# Minibinder variants against a Campylobacterota hemerythrin-like protein

The target is a hemerythrin-like domain-containing protein from Campylobacterota.

Target sequence: MFFDLFSSKNKKIVKRWMKEHEEIVTLAHKIIAAYSSNNHILAKKELISLNNTAVNHLMNEDIELYKLLKKRNDMHHKIESDIKKFKENFSETKINLMKFLTYYSKAETPLDESFFDQFNSLVGILGERIDFEENNLYQKLEAI

Starting binder sequence: QSLARLVAEFALFIVVQGKINDKIIEDLAEILLDVELDEFYKAVEKIKNEYLDSEENKKKYLEIVEKVLKEYEKIKSQ

Here is the predicted structure of the unmutated complex.
Amino acid sequence: MFFDLFSSKNKKIVKRWMKEHEEIVTLAHKIIAAYSSNNHILAKKELISLNNTAVNHLMNEDIELYKLLKKRNDMHHKIESDIKKFKENFSETKINLMKFLTYYSKAETPLDESFFDQFNSLVGILGERIDFEENNLYQKLEAI
Amino acid sequence: QSLARLVAEFALFIVVQGKINDKIIEDLAEILLDVELDEFYKAVEKIKNEYLDSEENKKKYLEIVEKVLKEYEKIKSQ
Repeated sequence: MFFDLFSSKNKKIVKRWMKEHEEIVTLAHKIIAAYSSNNHILAKKELISLNNTAVNHLMNEDIELYKLLKKRNDMHHKIESDIKKFKENFSETKINLMKFLTYYSKAETPLDESFFDQFNSLVGILGERIDFEENNLYQKLEAI
Repeated sequence: QSLARLVAEFALFIVVQGKINDKIIEDLAEILLDVELDEFYKAVEKIKNEYLDSEENKKKYLEIVEKVLKEYEKIKSQ
């Protein structure tokens, strides 16, 4: 049994966010597979799960990030510049993603061709966001 | 984007998701301590008009905004 005696609070938070990213990616792939197999019941079930997981992650990450930066005032300007660029380019996408997932998660809303085209586009954008966070932002947050 | 926008945006998410709890309201109110309220009011108006199309949802949105502001005043007075 290994004990991680050197884990920091920030490393634990980043580890949780990365696990949430894995769940989001896994659910997105399951939805694509289910839809492509004409299993719209399964696709809807997975979509409802994705809606809960992704929205909670995106909103809670912003609040937790604010709290981390507030406590680390002397490191603030370096990370604030990166976060400002990050936030300005994603806010509208985040709102559109949330509205899309909520609309199509309704039981009465059919998963049509428009759903699948939009979903593939949104998964691409979300994947780019996840890659940026893991390769840039999270590494900086672990160091503070 | 600004902290004002973050708070106004989260209030929108509460309306759309229909999920609210006291912890979320407290967190948003604490963020407002670092925000100029004029910027918050501007963000609230912009989001309300851009993303909500029914008067019922606009009213629900403003009710959530008011809850956040009441908690902000409570914290500020401590």

All structures and binding outcomes here were computed, not measured.

## 1. Q1R, I31V and D34S

Binder Q1 had no stable partner, I31 rested against target Y66, and D34 made a hydrogen bond to target Y66 and a salt bridge to K70. The variant was a large predicted loss, leaving the starting binder as the working design. No reliable binding pose emerged. Serine cannot form the salt bridge, which may have contributed, but the three effects could not be separated.

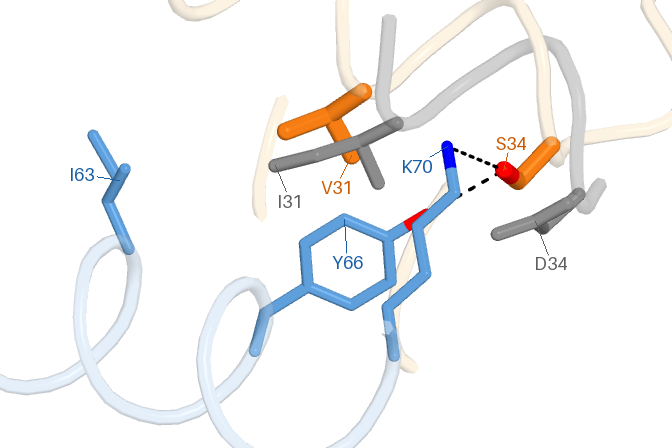
D34S and I31V with target I63, Y66 and K70, showing old side chains in gray, new ones in orange and target residues in blue. The close-ups each come from a single predicted structure, whose polar contacts are dashed; only those that persist from model to model count as bonds in the text.

## 2. I31F

Binder I31, which touched target Y66, was changed alone. The variant was predicted to bind worse and was dropped. F31 reached target I63 and K67 as well as Y66, so the contacts did not explain the loss; a rigid ring may fit this surface awkwardly.

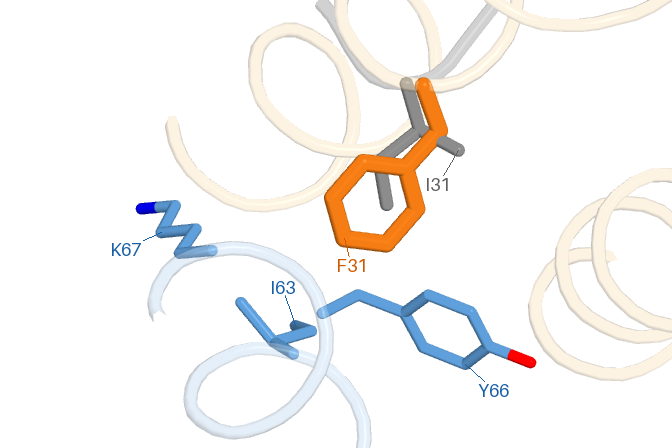
I31F beside target I63, Y66 and K67.

## 3. E9A, F13H and D34E

Binder E9 hydrogen-bonded to target S91, paired with K94 and touched I95, though it lay near the like-charged D62. Binder F13 contacted target M59, K94, I95 and M98, and binder D34 held target Y66 and K70. A large predicted loss ruled this variant out. Its placement was uncertain, but removing a salt bridge and putting polar histidine in a hydrophobic patch were both plausible costs.

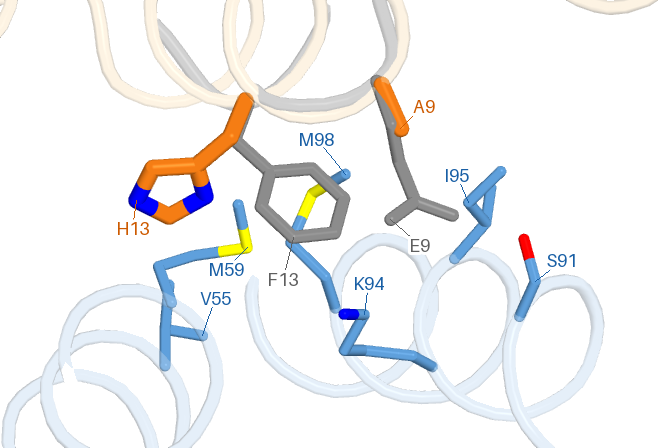
F13H and E9A, laid onto the earlier design's pose, with target V55, M59, S91, K94, I95 and M98.

## 4. F10Y, D27A and I31F

Binder F10 lay against target M59 and I63, D27 touched I63 and formed a salt bridge with K67, and I31 met Y66. The combination was expected to reduce affinity and was not kept.

Y10 gave up target I63 and hydrogen-bonded to D62, K94 and the L58 backbone. A27 lost the salt bridge, F31 touched I63 and Y66, and binder R5 and L6 lost their contacts. The new hydrogen bonds apparently did not offset the costs, though I31F alone had already been unfavorable.

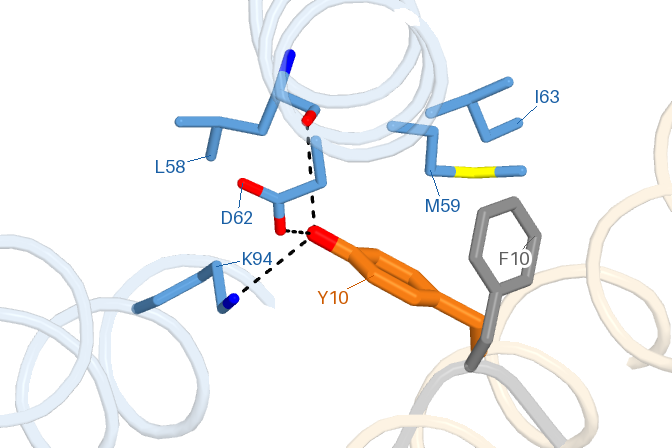
F10Y among target L58, M59, D62, I63 and K94.

## 5. E9D, E30T and I31T

Binder E9 engaged target S91, K94 and I95, E30 only grazed Y66 and K70, and I31 leaned on Y66. The variant was predicted to bind much worse and was discarded. It could not be docked reliably. Shortening the acid at position 9 and adding polarity at 31 may both have hurt, as may threonine's weak preference for helices.

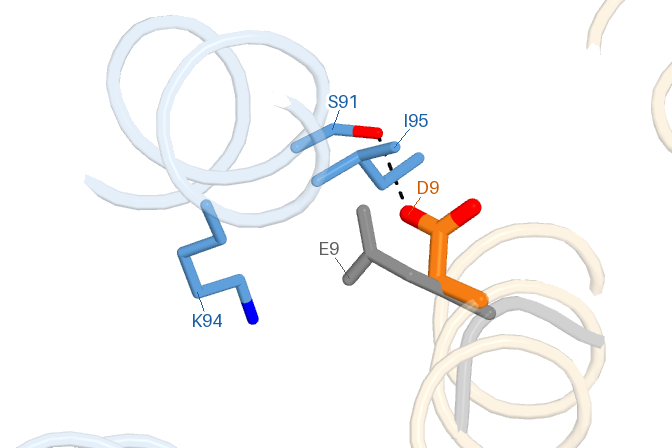
E9D near target S91, K94 and I95.

## 6. L3I, E9D and V16T

Binder L3 touched target Y66, E9 was paired with K94, and V16 contacted M98 and T102. The result was a predicted loss, so the working design stood.

I3 kept target Y66. D9 retained S91 and I95 but lost the K94 salt bridge, suggesting that aspartate was too short. T16 made only marginal contact with T102, and binder R5, F13 and Q17 also lost contacts, so no single cause was established.

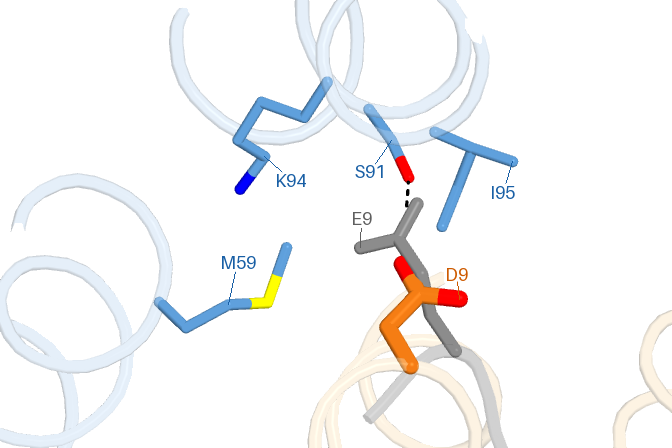
E9D with target M59, S91, K94 and I95.

## 7. L6H, K19L and E30A

Binder L6 sat against target D62, K19 hydrogen-bonded to N52, and E30 brushed Y66 and K70. These substitutions were expected to reduce affinity sharply and were rejected. No trustworthy complex was obtained. Leucine cannot supply the hydrogen bond at 19, and histidine may suit position 6 poorly, but neither was tested alone.

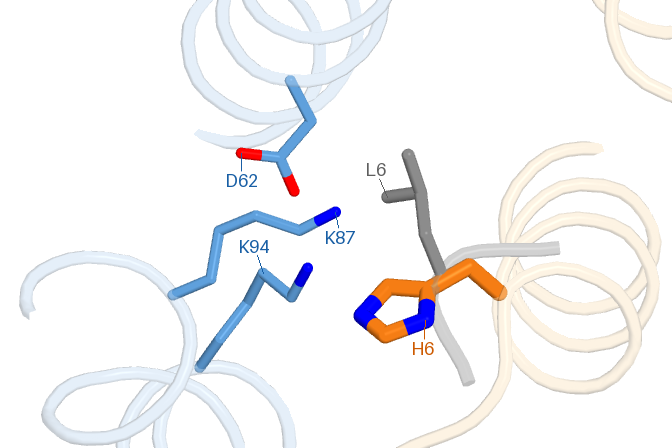
L6H near target D62, K87 and K94.

## 8. Y51G

Binder Y51, in the third helix, touched target I95 and made a backbone hydrogen bond with K99. Replacing it gave a large predicted loss, and tyrosine stayed. The model could not settle on a pose. Glycine removes the ring and loosens helices, so both the interface and the binder's fold may have suffered.

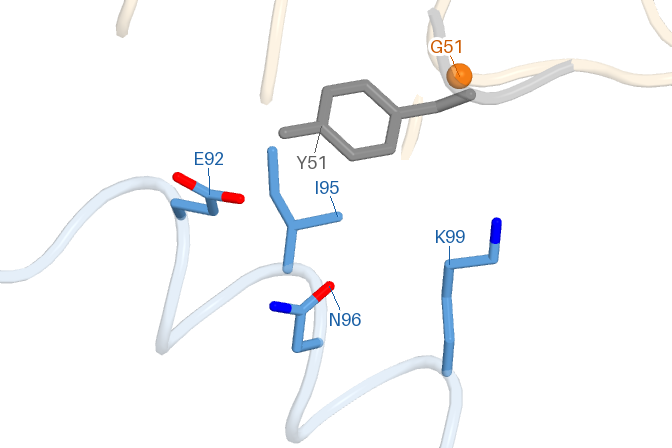
Y51G, laid onto the earlier design's pose, with target E92, I95, N96 and K99.

## 9. E9R, F13Q and D34F

Binder E9 and D34 formed salt bridges with target K94 and K70, respectively, while F13 covered the patch around M59 and M98. Predicted binding fell steeply, and the variant was set aside. Without a dependable pose, the reasons remained conjecture: arginine could repel K94, glutamine offered less hydrophobic surface, and phenylalanine could not pair with K70.

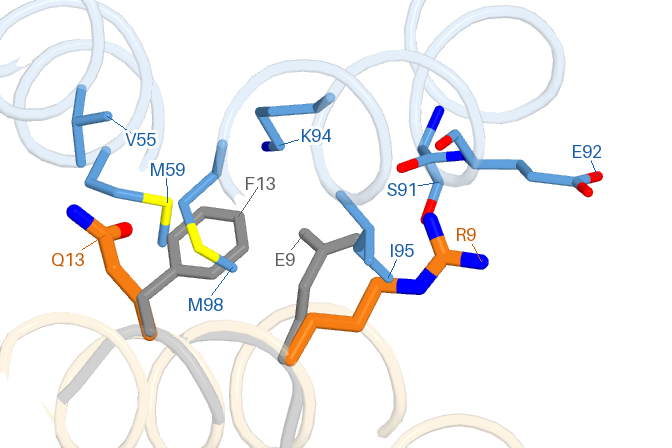
F13Q and E9R, laid onto the earlier design's pose, with target V55, M59, S91, E92, K94, I95 and M98.

## 10. E9Q, L28H and I31L

Binder E9 was paired with target K94, L28 scarcely reached I63, and I31 touched Y66. This variant was predicted to bind worse and was not adopted. Its binding mode was unresolved. Neutralizing position 9 may have cost the salt bridge, while histidine at 28 may have disturbed the binder's own packing.

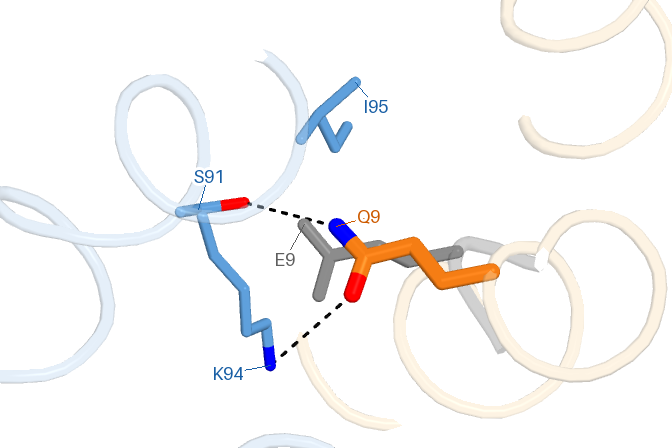
E9Q beside target S91, K94 and I95.

## 11. F10W, L12K and D34L

Binder F10 contacted target M59 and I63, L12 touched I95, and D34 bonded to Y66 and K70. The outcome was a large predicted loss, and the working design was unchanged. No credible pose was found. Crowding by tryptophan, a charge beside I95 and removal of the acid at 34 were all possible causes.

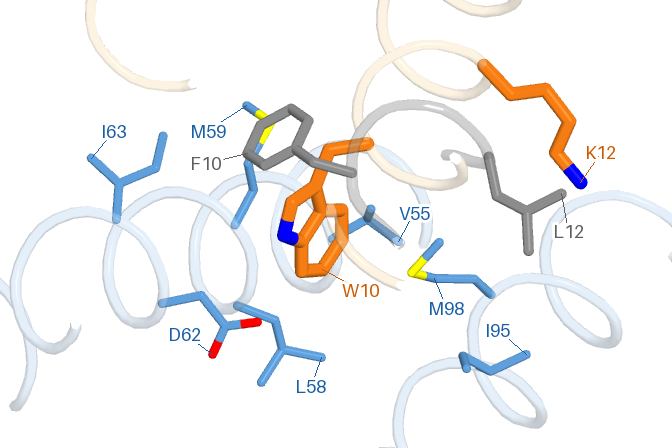
F10W and L12K with target V55, L58, M59, D62, I63, I95 and M98.

## 12. F10I

The ring of binder F10 rested on target M59 and I63. Isoleucine there gave a predicted gain, and this variant became the working design.

I10 kept both contacts, binder I24 gained target M59, and binder E9 no longer sat close to target D62. A smaller aliphatic side chain probably let the helices seat better, consistent with the predicted losses of the variants carrying tyrosine or tryptophan.

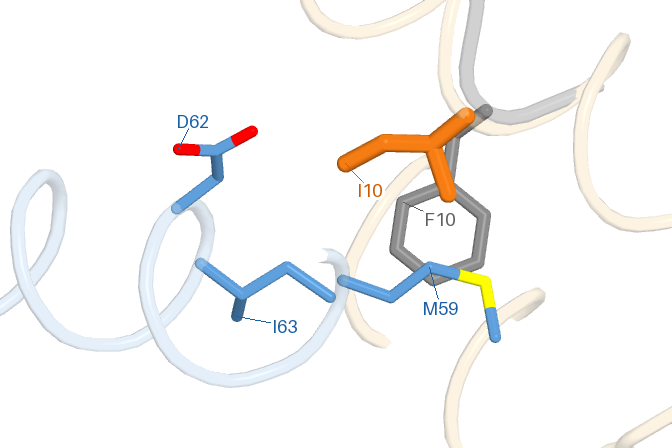
F10I with target M59, D62 and I63.

## 13. R5M, L6M and D27E

Binder R5 hydrogen-bonded to target S91, L6 touched D62, and D27 contacted I63 and paired with K67. Together the substitutions were expected to enhance affinity, and all three were carried forward.

M5 only skimmed target S91, while M6 and E27 preserved their predecessors' contacts. Binder Q1 newly touched target E80, and S2 formed hydrogen bonds to it, one involving backbone. Binder K23 also left the like-charged target K67, although V16 and I24 each lost a contact. Anchoring of the N-terminus may explain the gain, but no one substitution could be credited.

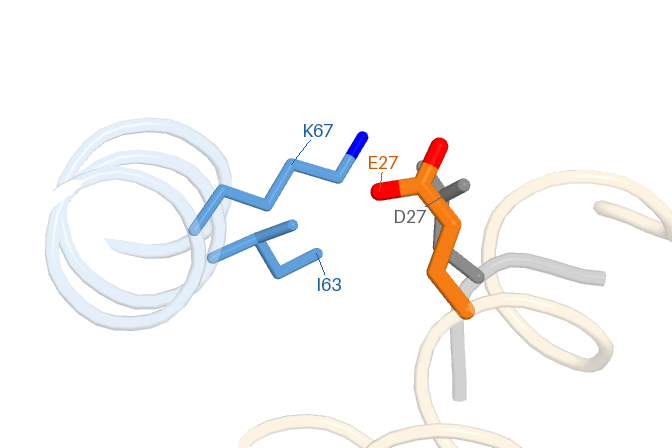
D27E with target I63 and K67.

## 14. Q1R

In the working design, binder Q1 lay against target E80. With arginine there, the binder was predicted to bind worse, so glutamine was retained. R1 hydrogen-bonded to target S91 instead of pairing with E80, and binder S2 lost its hold on E80 and K84. Releasing that anchor probably outweighed the new bond and a new contact between binder M6 and target Y66.

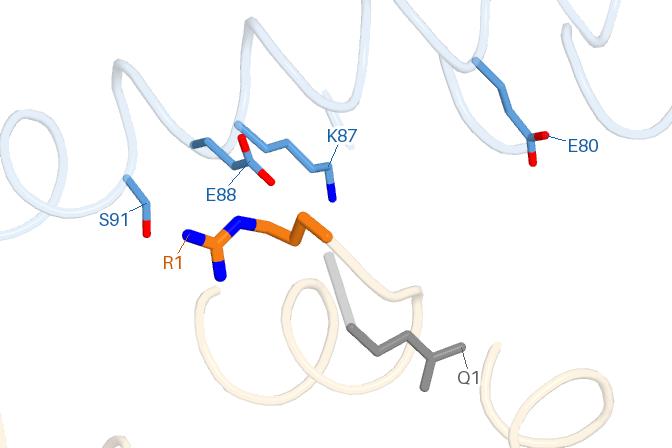
Q1R with target E80, K87, E88 and S91.

## 15. V16L, I24Y and D34E

Binder V16 touched target M98 and T102, I24 touched I63, and D34 engaged Y66, K70 and H76. Predicted binding was essentially unchanged, and the variant was not taken up.

L16 traded target T102 for K99, and Y24 added M59 and a hydrogen bond to N60. E34 kept the K70 salt bridge but lost Y66 and H76, and the binder's N-terminus let go of target E80. Gains and losses may have canceled.

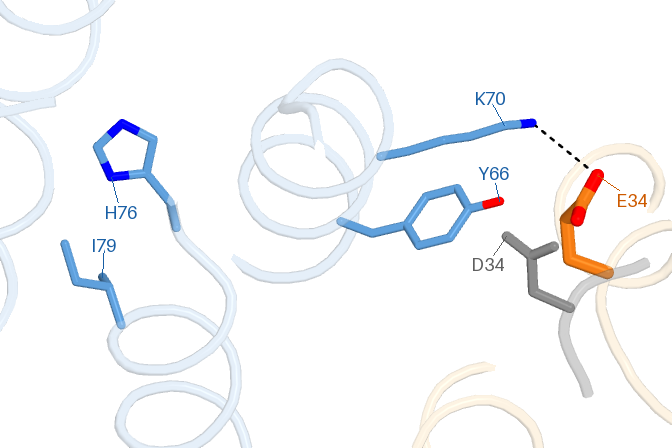
D34E with target Y66, K70, H76 and I79.

## 16. V16A, E27S and I31M

Binder V16 contacted target M98 and T102, E27 touched I63 and paired with K67, and I31 met Y66. The variant was predicted to bind better and became the working design.

A16 kept only target M98, S27 kept only I63, and M31 stayed on Y66. Binder I24 regained target M59, and E30 gained a backbone hydrogen bond with Y66. Smaller side chains and a flexible methionine may have allowed a closer fit. Whichever mattered most, the K67 salt bridge was dispensable in this combination.

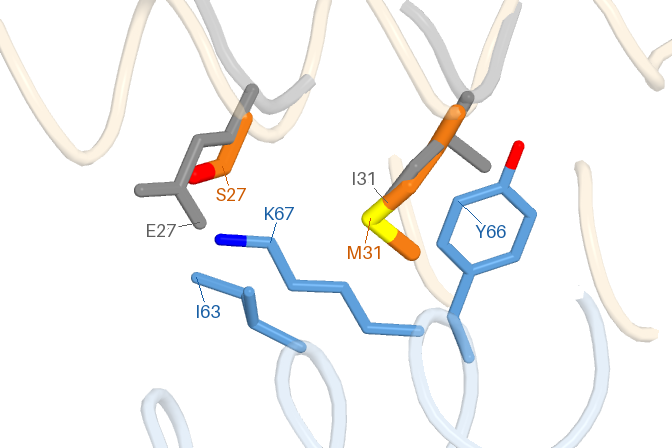
E27S and I31M with target I63, Y66 and K67.

## 17. F13L

Binder F13 spanned target V55, L58, M59, K94, I95 and M98. Leucine produced a predicted loss and was not kept. L13 reached only L58, M59 and M98, and binder E30 lost its bond to target Y66. Hydrophobicity alone seemed insufficient: the site apparently needed the breadth of the phenyl ring.

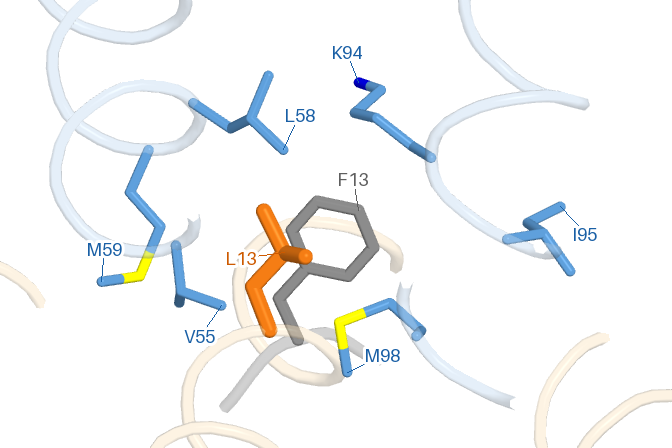
F13L among target V55, L58, M59, K94, I95 and M98.

## What the predictions favor

Variant 16 was the best overall, with a confidently modelled interface and a large predicted gain over the start. It carried R5M, L6M, F10I, V16A, D27S and I31M.

Final binder sequence: QSLAMMVAEIALFIVAQGKINDKIIESLAEMLLDVELDEFYKAVEKIKNEYLDSEENKKKYLEIVEKVLKEYEKIKSQ

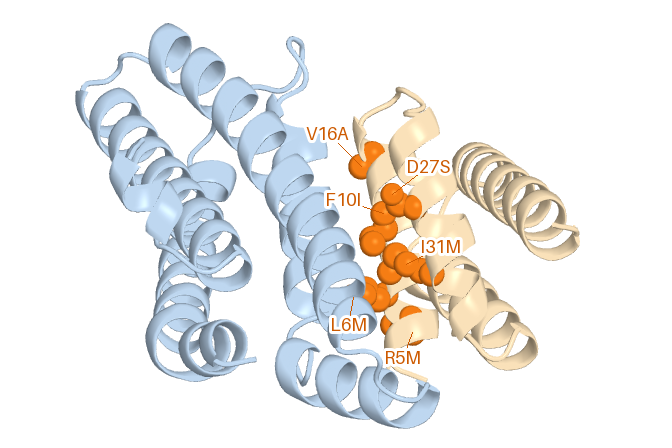
The final complex, with the target in pale blue, the binder in pale orange and side chains that differ from the start as orange spheres.

The predictions favored a hydrophobic center, with phenylalanine at binder position 13 across the target patch around M59, I95 and M98, and isoleucine at 10 against M59. They also favored keeping Y51 beside target I95. Single substitutions supported all three choices.

Around that center, the favored design kept binder Q1 and S2 at target E80, and acids at 9 and 34 facing target K94 and K70. Every variant that replaced E9 or removed the charge at 34 was a predicted loss, though always with other changes present. Small residues at 16 and 27 and methionine at 6 and 31 were supported only in combination.

The predictions argued against aromatic rings at binder positions 10 and 31, smaller or polar residues at 13, glycine at 51 and arginine at 1. Additional contacts or hydrogen bonds did not by themselves ensure better predicted binding.